# Editing a nanobody against a CdiI immunity protein

The target was a CdiI immunity protein domain-containing protein from Microbacterium, possibly one domain of it: MTSDAVLSDAVFRYVGLDVSPLPGRHPERIQSSEERAEVEGIIARLDAVEPDETADDLFDWAEREVDRLLATGPDLNAQAREALVSLLSFTWR

The starting binder was a nanobody, numbered sequentially along its chain: QVQLQESGGGLVQAGGSLRLSCAASGNISRNDVMGWYRQAPGKERELVAGIMGGSHGLYADSVKGRFTISRDNAKNTVYLQMNSLKPEDTAVYYCAVGTNPRGSGYSDFDYWGQGTQVTVSS

Predicted complex (target, then binder):
């Protein structure tokens, strides 16, 4: 089992915000196959989220959806949370 | 189509401050990424700072704690506050906007400004 701190770093590196302000998908940046599988599980749940056509602000919507997702999942730090929010909002812009 | 205009560059002594501005015209979304790159003579262009939305900033290690990026979405303008400037910060600073569509798998900046010179003397 990957610790919450290690998983948070893996999420942040997967999205790539440590090296670019543009969120992306970089499974190759996660060396451990266990960590990669756990991150990709989180990403799969994120990718299952459909945009709310009634939302006034895509970024605020993404924050709410990521918070809902994390409420029933791992306890990620703020940096990893922001990475997921950035990825979701950028995907649906 | 997006057009970018940088301003605020100039000559400053080490330890001084400058504030760069980049005004964007055209269709810009709050979710588009805006950022600053710099290029010194004989060096590759490097990321300085980037921002998406209203508050999340990414910084190169060499400028963390000294530079602050911010964005005014109503004016489609990004700012770079540069404090405690060093001679090695001397470069042409470029504003950029990234608008990659969903599904690309890669992120890239699509639009670039003409650049503004920052010169830091000792």
């Amino acid at each position: 089992m990957t610790s919450d701190a290690v998983l948070s770093d893996a999420v942040f590196r997967y999205v790539g915000l440590d090296v670019s302000p543009l969120p992306g998908r970089h499974p190759e940046r996660i060396q451990s196959s266990e960590e990669r599988a756990e991150v990709e599980g989180i990403i799969a749940r994120l990718d299952a989220v459909e945009p709310d056509e009634t939302a006034d602000d895509l970024f605020d919507w993404a924050e709410r959806e990521v918070d809902r997702l994390l409420a029933t999942g791992p306890d990620l730090n703020a940096q990893a949370r922001e990475a997921l929010v950035s990825l979701l909002s950028f995907t649906w812009r | 189509q997006v057009q970018l205009q940088e301003s605020g560059g100039g000559l400053v002594q080490a330890g001084g401050s400058l504030r760069l501005s980049c005004a964007a015209s055209g269709n810009i979304s709050r979710n588009d990424v805006m950022g600053w790159y710099r290029q010194a003579p004989g060096k590759e262009r490097e990321l300085v700072a980037g921002i998406m939305g209203g508050s999340h900033g990414l910084y190169a290690d060499s400028v963390k704690g000294r530079f602050t990026i911010s964005r005014d979405n109503a004016k489609n303008t990004v700012y770079l506050q540069m404090n405690s400037l060093k001679p090695e910060d001397t470069a042409v600073y470029y504003c950029a906007v990234g608008t990659n569509p969903r599904g690309s798998g890669y992120s890239d900046f699509d639009y670039w400004g003409q650049g503004t010179q920052v010169t830091v003397s000792s």

The site combined helical target residues, including Phe59, Glu82 and Phe90, with loop residues, including Pro21, Leu22, Asp57 and Arg93. It offered nonpolar surface alongside charges of both signs. All structures and binding changes here came from computational prediction, and none was measured. Each trial edited the binder's running best, initially the starting design.

## 1. V33L and T99W

Set against the running best, the V33L, T99W variant was predicted to be a weaker binder. In CDR1, Val33 had rested against the target's Pro21, Leu22 and Phe90, while Thr99 in CDR3 had a backbone hydrogen bond with target Arg93. The variant had no reliable pose, perhaps because the larger side chains crowded this area.

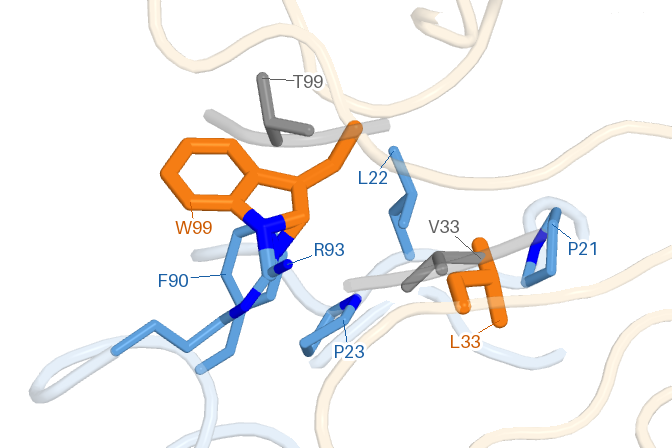
V33L and T99W near target Pro21, Leu22, Phe90 and Arg93, with old side chains gray, new ones orange and target residues blue. Throughout, dashed lines are the polar contacts of just the one model drawn; only those that persist from model to model count as bonds in the text.

## 2. N31L and G105E

With N31L and G105E, the nanobody was expected to bind less strongly than the running best. Asn31 in CDR1 had lain against target Leu58 and Arg93, and Gly105 in CDR3 had only grazed target Arg25. Glutamate might seem a natural partner for that arginine, but no dependable pose emerged, and neither edit could be blamed alone.

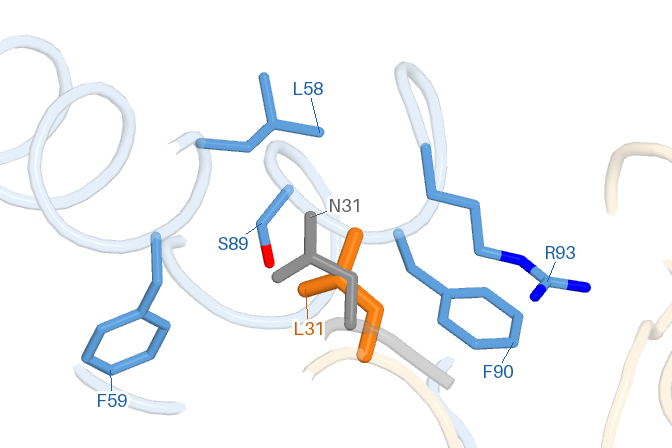
N31L near target Leu58, Phe59 and Arg93.

## 3. D32Q, L58F and S107G

For D32Q, L58F and S107G, the prediction was a loss of affinity. The binder's Asp32 (CDR1) had formed a salt bridge with target Arg93, which neutral glutamine cannot do. Its Leu58 (CDR2) had covered target Ser20 and Pro21, and Ser107 (CDR3) had brushed target Leu22. The variant could not be placed confidently.

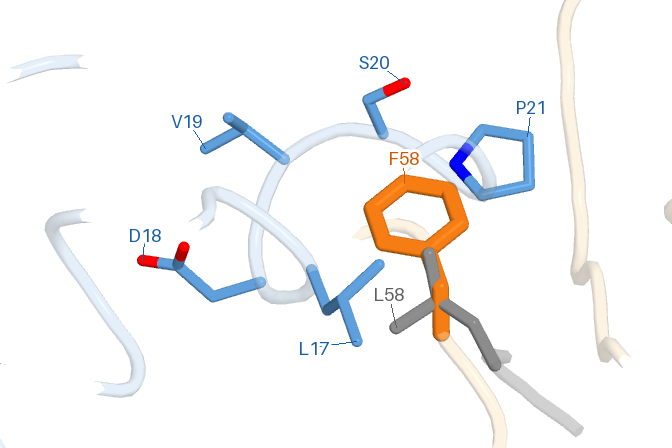
L58F beside the target loop from Leu17 to Pro21.

## 4. R30S and S107T

The R30S, S107T variant was modelled as a weaker binder than the running best. Arg30 in CDR1 had paired with the target's Asp57 and leaned on its Phe59. Serine offers neither the charge nor the reach, a plausible cost, although the peripheral Ser107 changed too and the resulting pose was uncertain.

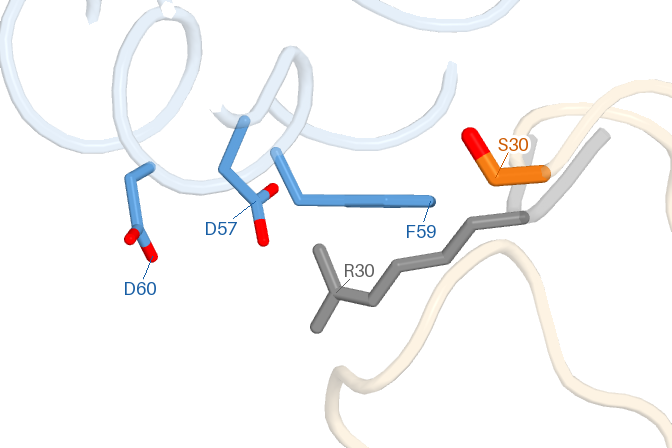
R30S near target Asp57, Phe59 and Asp60.

## 5. D32S, L58G and P101A

Carrying D32S, L58G and P101A, the nanobody was predicted to bind less strongly. The edits removed the charge facing target Arg93, the leucine over target Ser20 and Pro21, and a CDR3 proline that had just reached Arg93. Glycine and alanine may also have loosened the loops, but there was no trustworthy pose to check.

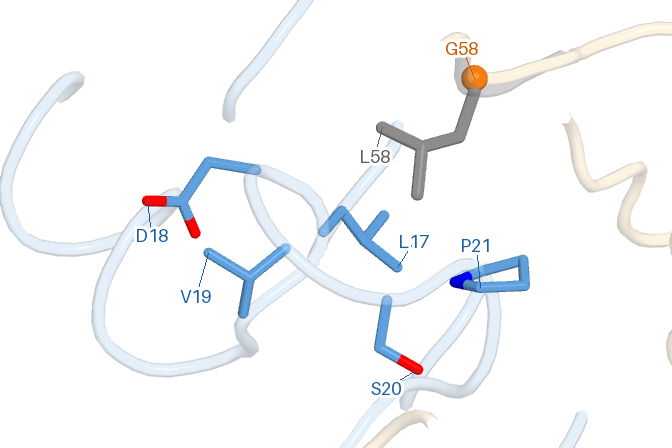
L58G, laid onto the earlier design's pose, beside target residues Leu17 to Pro21.

## 6. R30S and H56Y

R30S with H56Y brought a computed loss of affinity. Arg30's salt bridge to target Asp57 was again given up, and bulkier tyrosine replaced His56, the CDR2 residue that had hydrogen bonded to target Glu82. No clear pose resulted. Both R30S variants had fared worse, suggesting that the arginine mattered, though it was never changed alone.

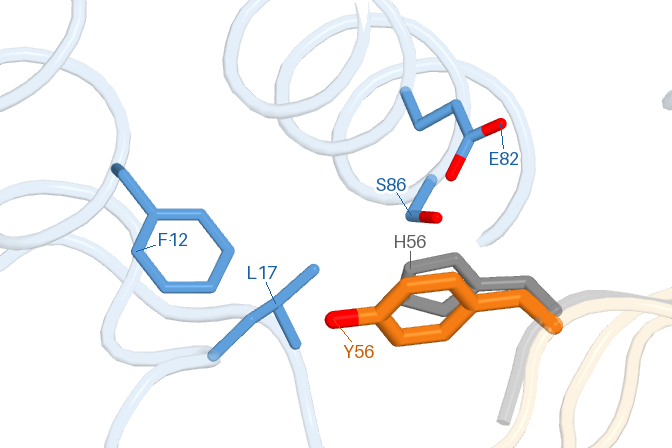
H56Y near target Glu82 and Ser86.

## 7. D32N, L58Y and S107G

Against the running best, the D32N, L58Y, S107G variant was a weaker predicted binder. Asparagine kept the shape of the binder's Asp32 without its charge, tyrosine replaced the leucine over target Ser20 and Pro21, and glycine trimmed the edge of CDR3. The pose was again unresolved. Since positions 32 and 58 had always changed together, their effects remained entangled.

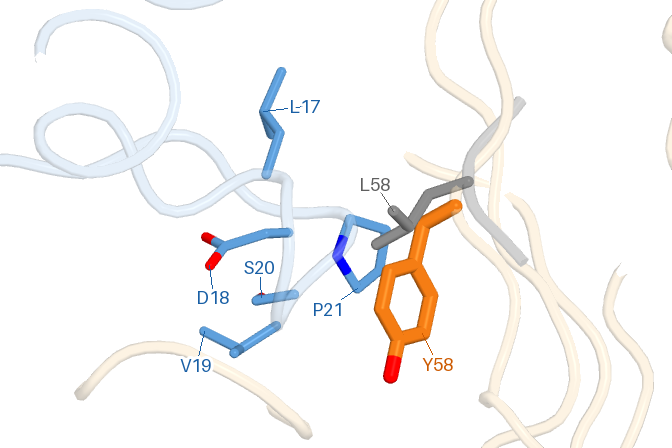
L58Y beside the target loop from Leu17 to Pro21.

## 8. T99I and G105Y

With T99I and G105Y, binding was expected to be weaker than for the running best. Thr99 had met target Arg93 through a backbone hydrogen bond, and Gly105 had hardly touched the target. Those contacts did not explain the result, and the variant lacked a credible pose. The starting design remained the running best.

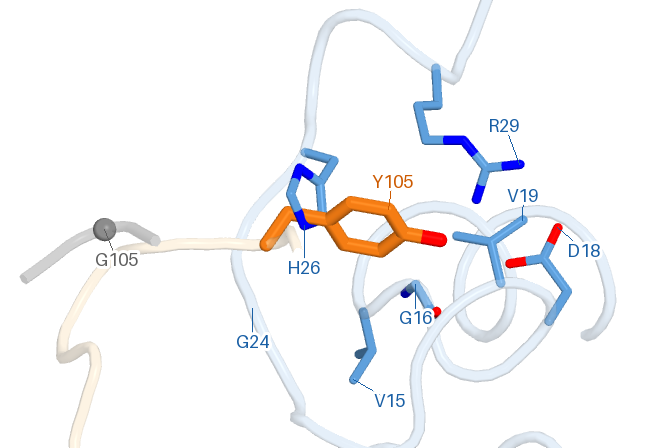
G105Y, laid onto the earlier design's pose, near target Asp18, Val19 and His26.

## 9. Y59F, F109N and D110E

For Y59F, F109N and D110E, the prediction was a large affinity gain, and all three edits were carried forward.

The binder shifted on the target. In CDR3, Phe109 had covered target Pro21 and Leu22, whereas Asn109 only skimmed Leu22. Glu110 took over that packing and hydrogen bonded to target Ser20, where the shorter Asp110 had made no steady contact. In CDR2, the binder's Phe59 gained a backbone hydrogen bond with target Gln79, which Tyr59 had lacked.

Elsewhere, Arg30 added a salt bridge to target Asp60, and framework Tyr37 engaged target Val19 and the backbone of Leu17. The binder's Val33, Met52 and Leu58 left target Leu22, Phe90 and Ser20, respectively. The gain probably reflected this whole rearrangement and could not be assigned to one edit.

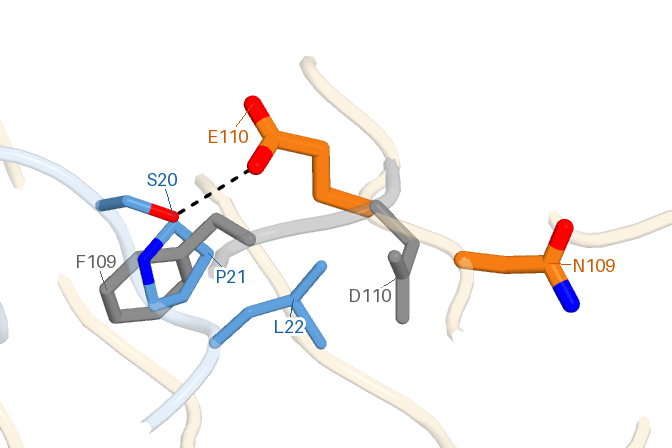
D110E and F109N near target Ser20, Pro21 and Leu22, with the old binder laid onto the new pose.

## 10. V33Y and L58N

The V33Y, L58N variant was modelled as roughly equivalent to the running best and was not kept. Tyr33 retained valine's contact with target Pro21 and also reached Leu17. The binder's Leu58 had by now settled against target Gln79 and Glu82, and asparagine kept the first contact while hydrogen bonding to the second. The new contacts brought no evident net benefit.

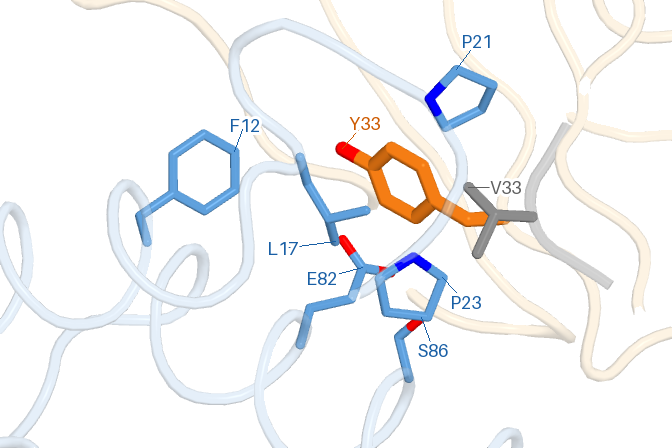
V33Y near target Leu17 and Pro21.

## 11. L58M, G98A and N109W

With L58M, G98A and N109W, the nanobody was predicted to bind far less strongly, and it was set aside. Methionine replaced the leucine against target Gln79 and Glu82. In CDR3, Gly98 had lain close to target Pro21, Leu22 and Phe90, and Asn109 close to Leu22. Added bulk there may have disrupted the fit, but no reliable pose was available to confirm it.

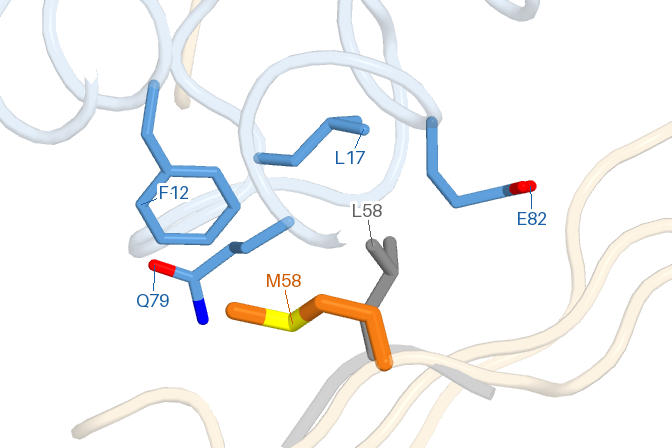
L58M, laid onto the earlier design's pose, near target Gln79 and Glu82.

## 12. T99V and E110D

T99V with E110D left predicted affinity about level, so the running best stood. Val99, similar in shape to threonine, still grazed target Leu22 and Phe90 but no longer Arg93. Asp110 kept the contacts with target Ser20 and Pro21 while losing Leu22. In this pose, either acid apparently could serve.

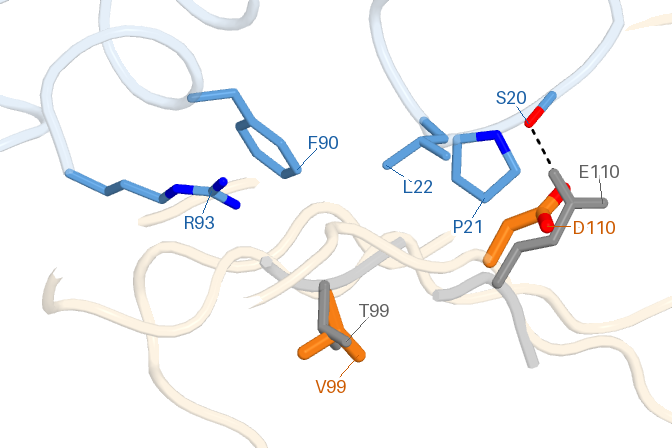
E110D and T99V near target Ser20, Pro21, Leu22 and Phe90.

## 13. N31D and V97A

The N31D, V97A variant was computed to be about as good a binder as the running best and was not adopted. Asn31 had hydrogen bonded to target Ser89. Asp31 instead made a backbone hydrogen bond with target Arg93 but brought its negative charge near target Asp57, effects that may have cancelled. In CDR3, Ala97 brushed target Pro21 as valine had.

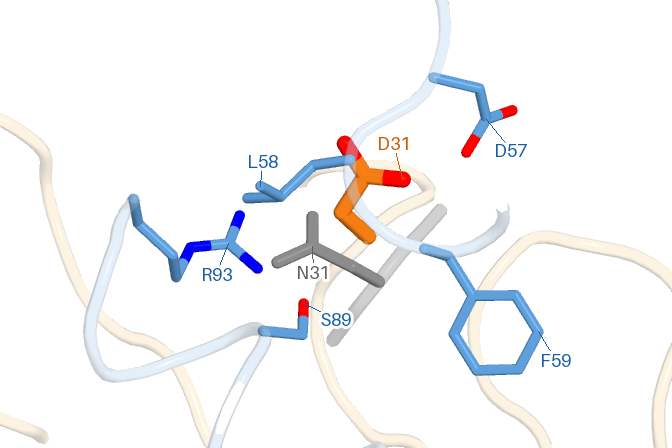
N31D near target Asp57, Ser89 and Arg93.

## 14. N31V and T99V

With N31V and T99V, the nanobody was expected to bind more strongly, and it became the running best. Val31 exchanged the hydrogen bond to target Ser89 for packing against the target's Leu58, Phe59, Ser89 and Arg93, while Val99 stayed marginal. The binder's Ser29 gained a hydrogen bond to Arg93, and contact with target Leu22 passed from Asp108 and Glu110 to Asn109. A compact nonpolar residue at 31 plausibly suited this partly hydrophobic patch, although N31V was not tested alone.

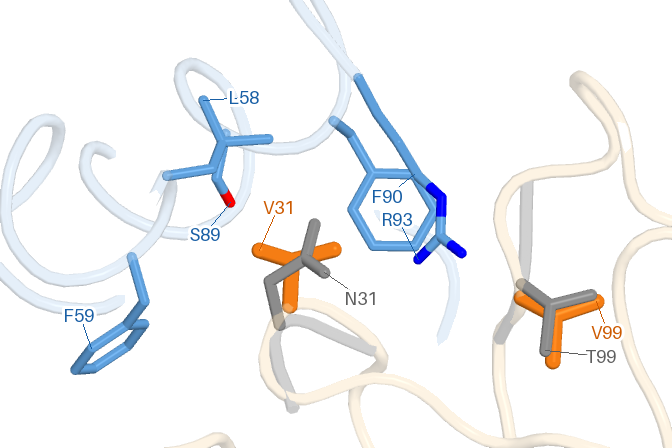
N31V and T99V near target Leu58, Phe59, Ser89, Phe90 and Arg93.

## 15. D32L and M52V

For D32L and M52V, the prediction was a large affinity loss, and both were dropped. Leu32 touched target Phe90 but gave up the salt bridge to Arg93. In CDR2, Met52 had spanned the target's Phe59, Val85 and Ser86, whereas the shorter valine reached only Phe59. The binder's Arg30 also lost target Asp60, and its Ser29 lost Arg93. Either edit could have unsettled this side of the interface.

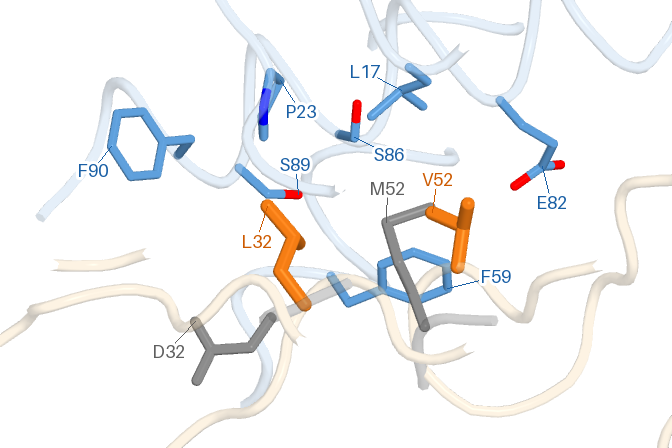
M52V and D32L near target Phe59, Ser86 and Phe90.

## 16. S55V and L58W

The S55V, L58W variant was a stronger predicted binder and replaced the running best. Position 55 in CDR2 made no steady contact before or after. Trp58 kept leucine's contacts with target Gln79 and Glu82 and extended to Phe12 and Leu17, making its broad ring the likelier, though unproven, source of the gain. Glu110 regained target Leu22. The binder's Ser29, Val31 and Asp32 all lost contacts with target Arg93, so even that salt bridge was dispensable here.

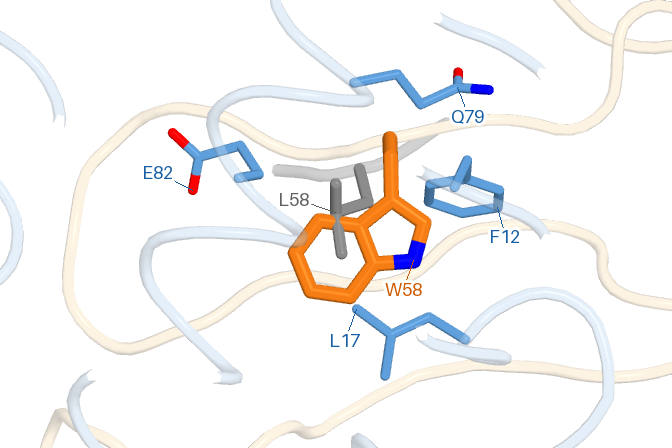
L58W near target Phe12, Leu17, Gln79 and Glu82.

## The resulting design

The best design carried N31V, S55V, L58W, Y59F, T99V, F109N and D110E. It had a confidently modelled interface and was predicted to bind far better than the start.

Its sequence was: QVQLQESGGGLVQAGGSLRLSCAASGNISRVDVMGWYRQAPGKERELVAGIMGGVHGWFADSVKGRFTISRDNAKNTVYLQMNSLKPEDTAVYYCAVGVNPRGSGYSDNEYWGQGTQVTVSS

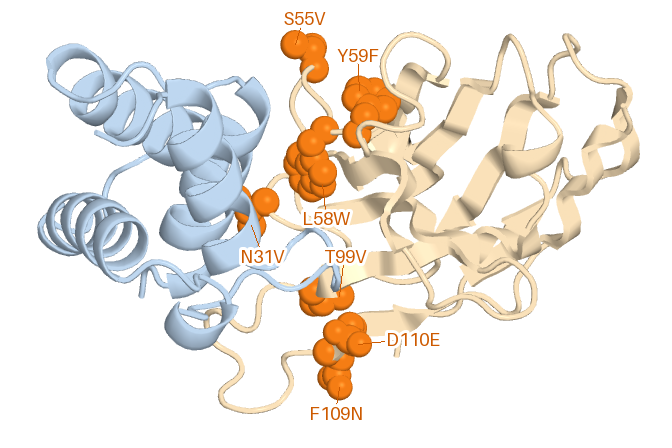
The final complex, with the target pale blue, the binder pale orange and side chains that differ from the start as orange spheres.

## What the target wants

The predictions favored nonpolar coverage of the target's helices, flanked by polar anchors. On the binder, that meant a compact valine at 31 against the target's Leu58 and Phe59, a long methionine at 52 across its Phe59, Val85 and Ser86, and tryptophan at 58 reaching its Phe12 and Leu17. The binder's Arg30 paired with target Asp57 and Asp60, and its Phe59 made a backbone hydrogen bond with target Gln79.

Around target Ser20 and Pro21, the favored design placed framework Tyr37 and an acid at 110, with Val33 and Trp112 also against the proline.

Changes to avoid included removing Arg30, shortening Met52 while replacing Asp32, and enlarging positions 98 and 109 in the shifted pose. These preferences all came from combined edits, so they spoke more firmly for combinations than for any single residue.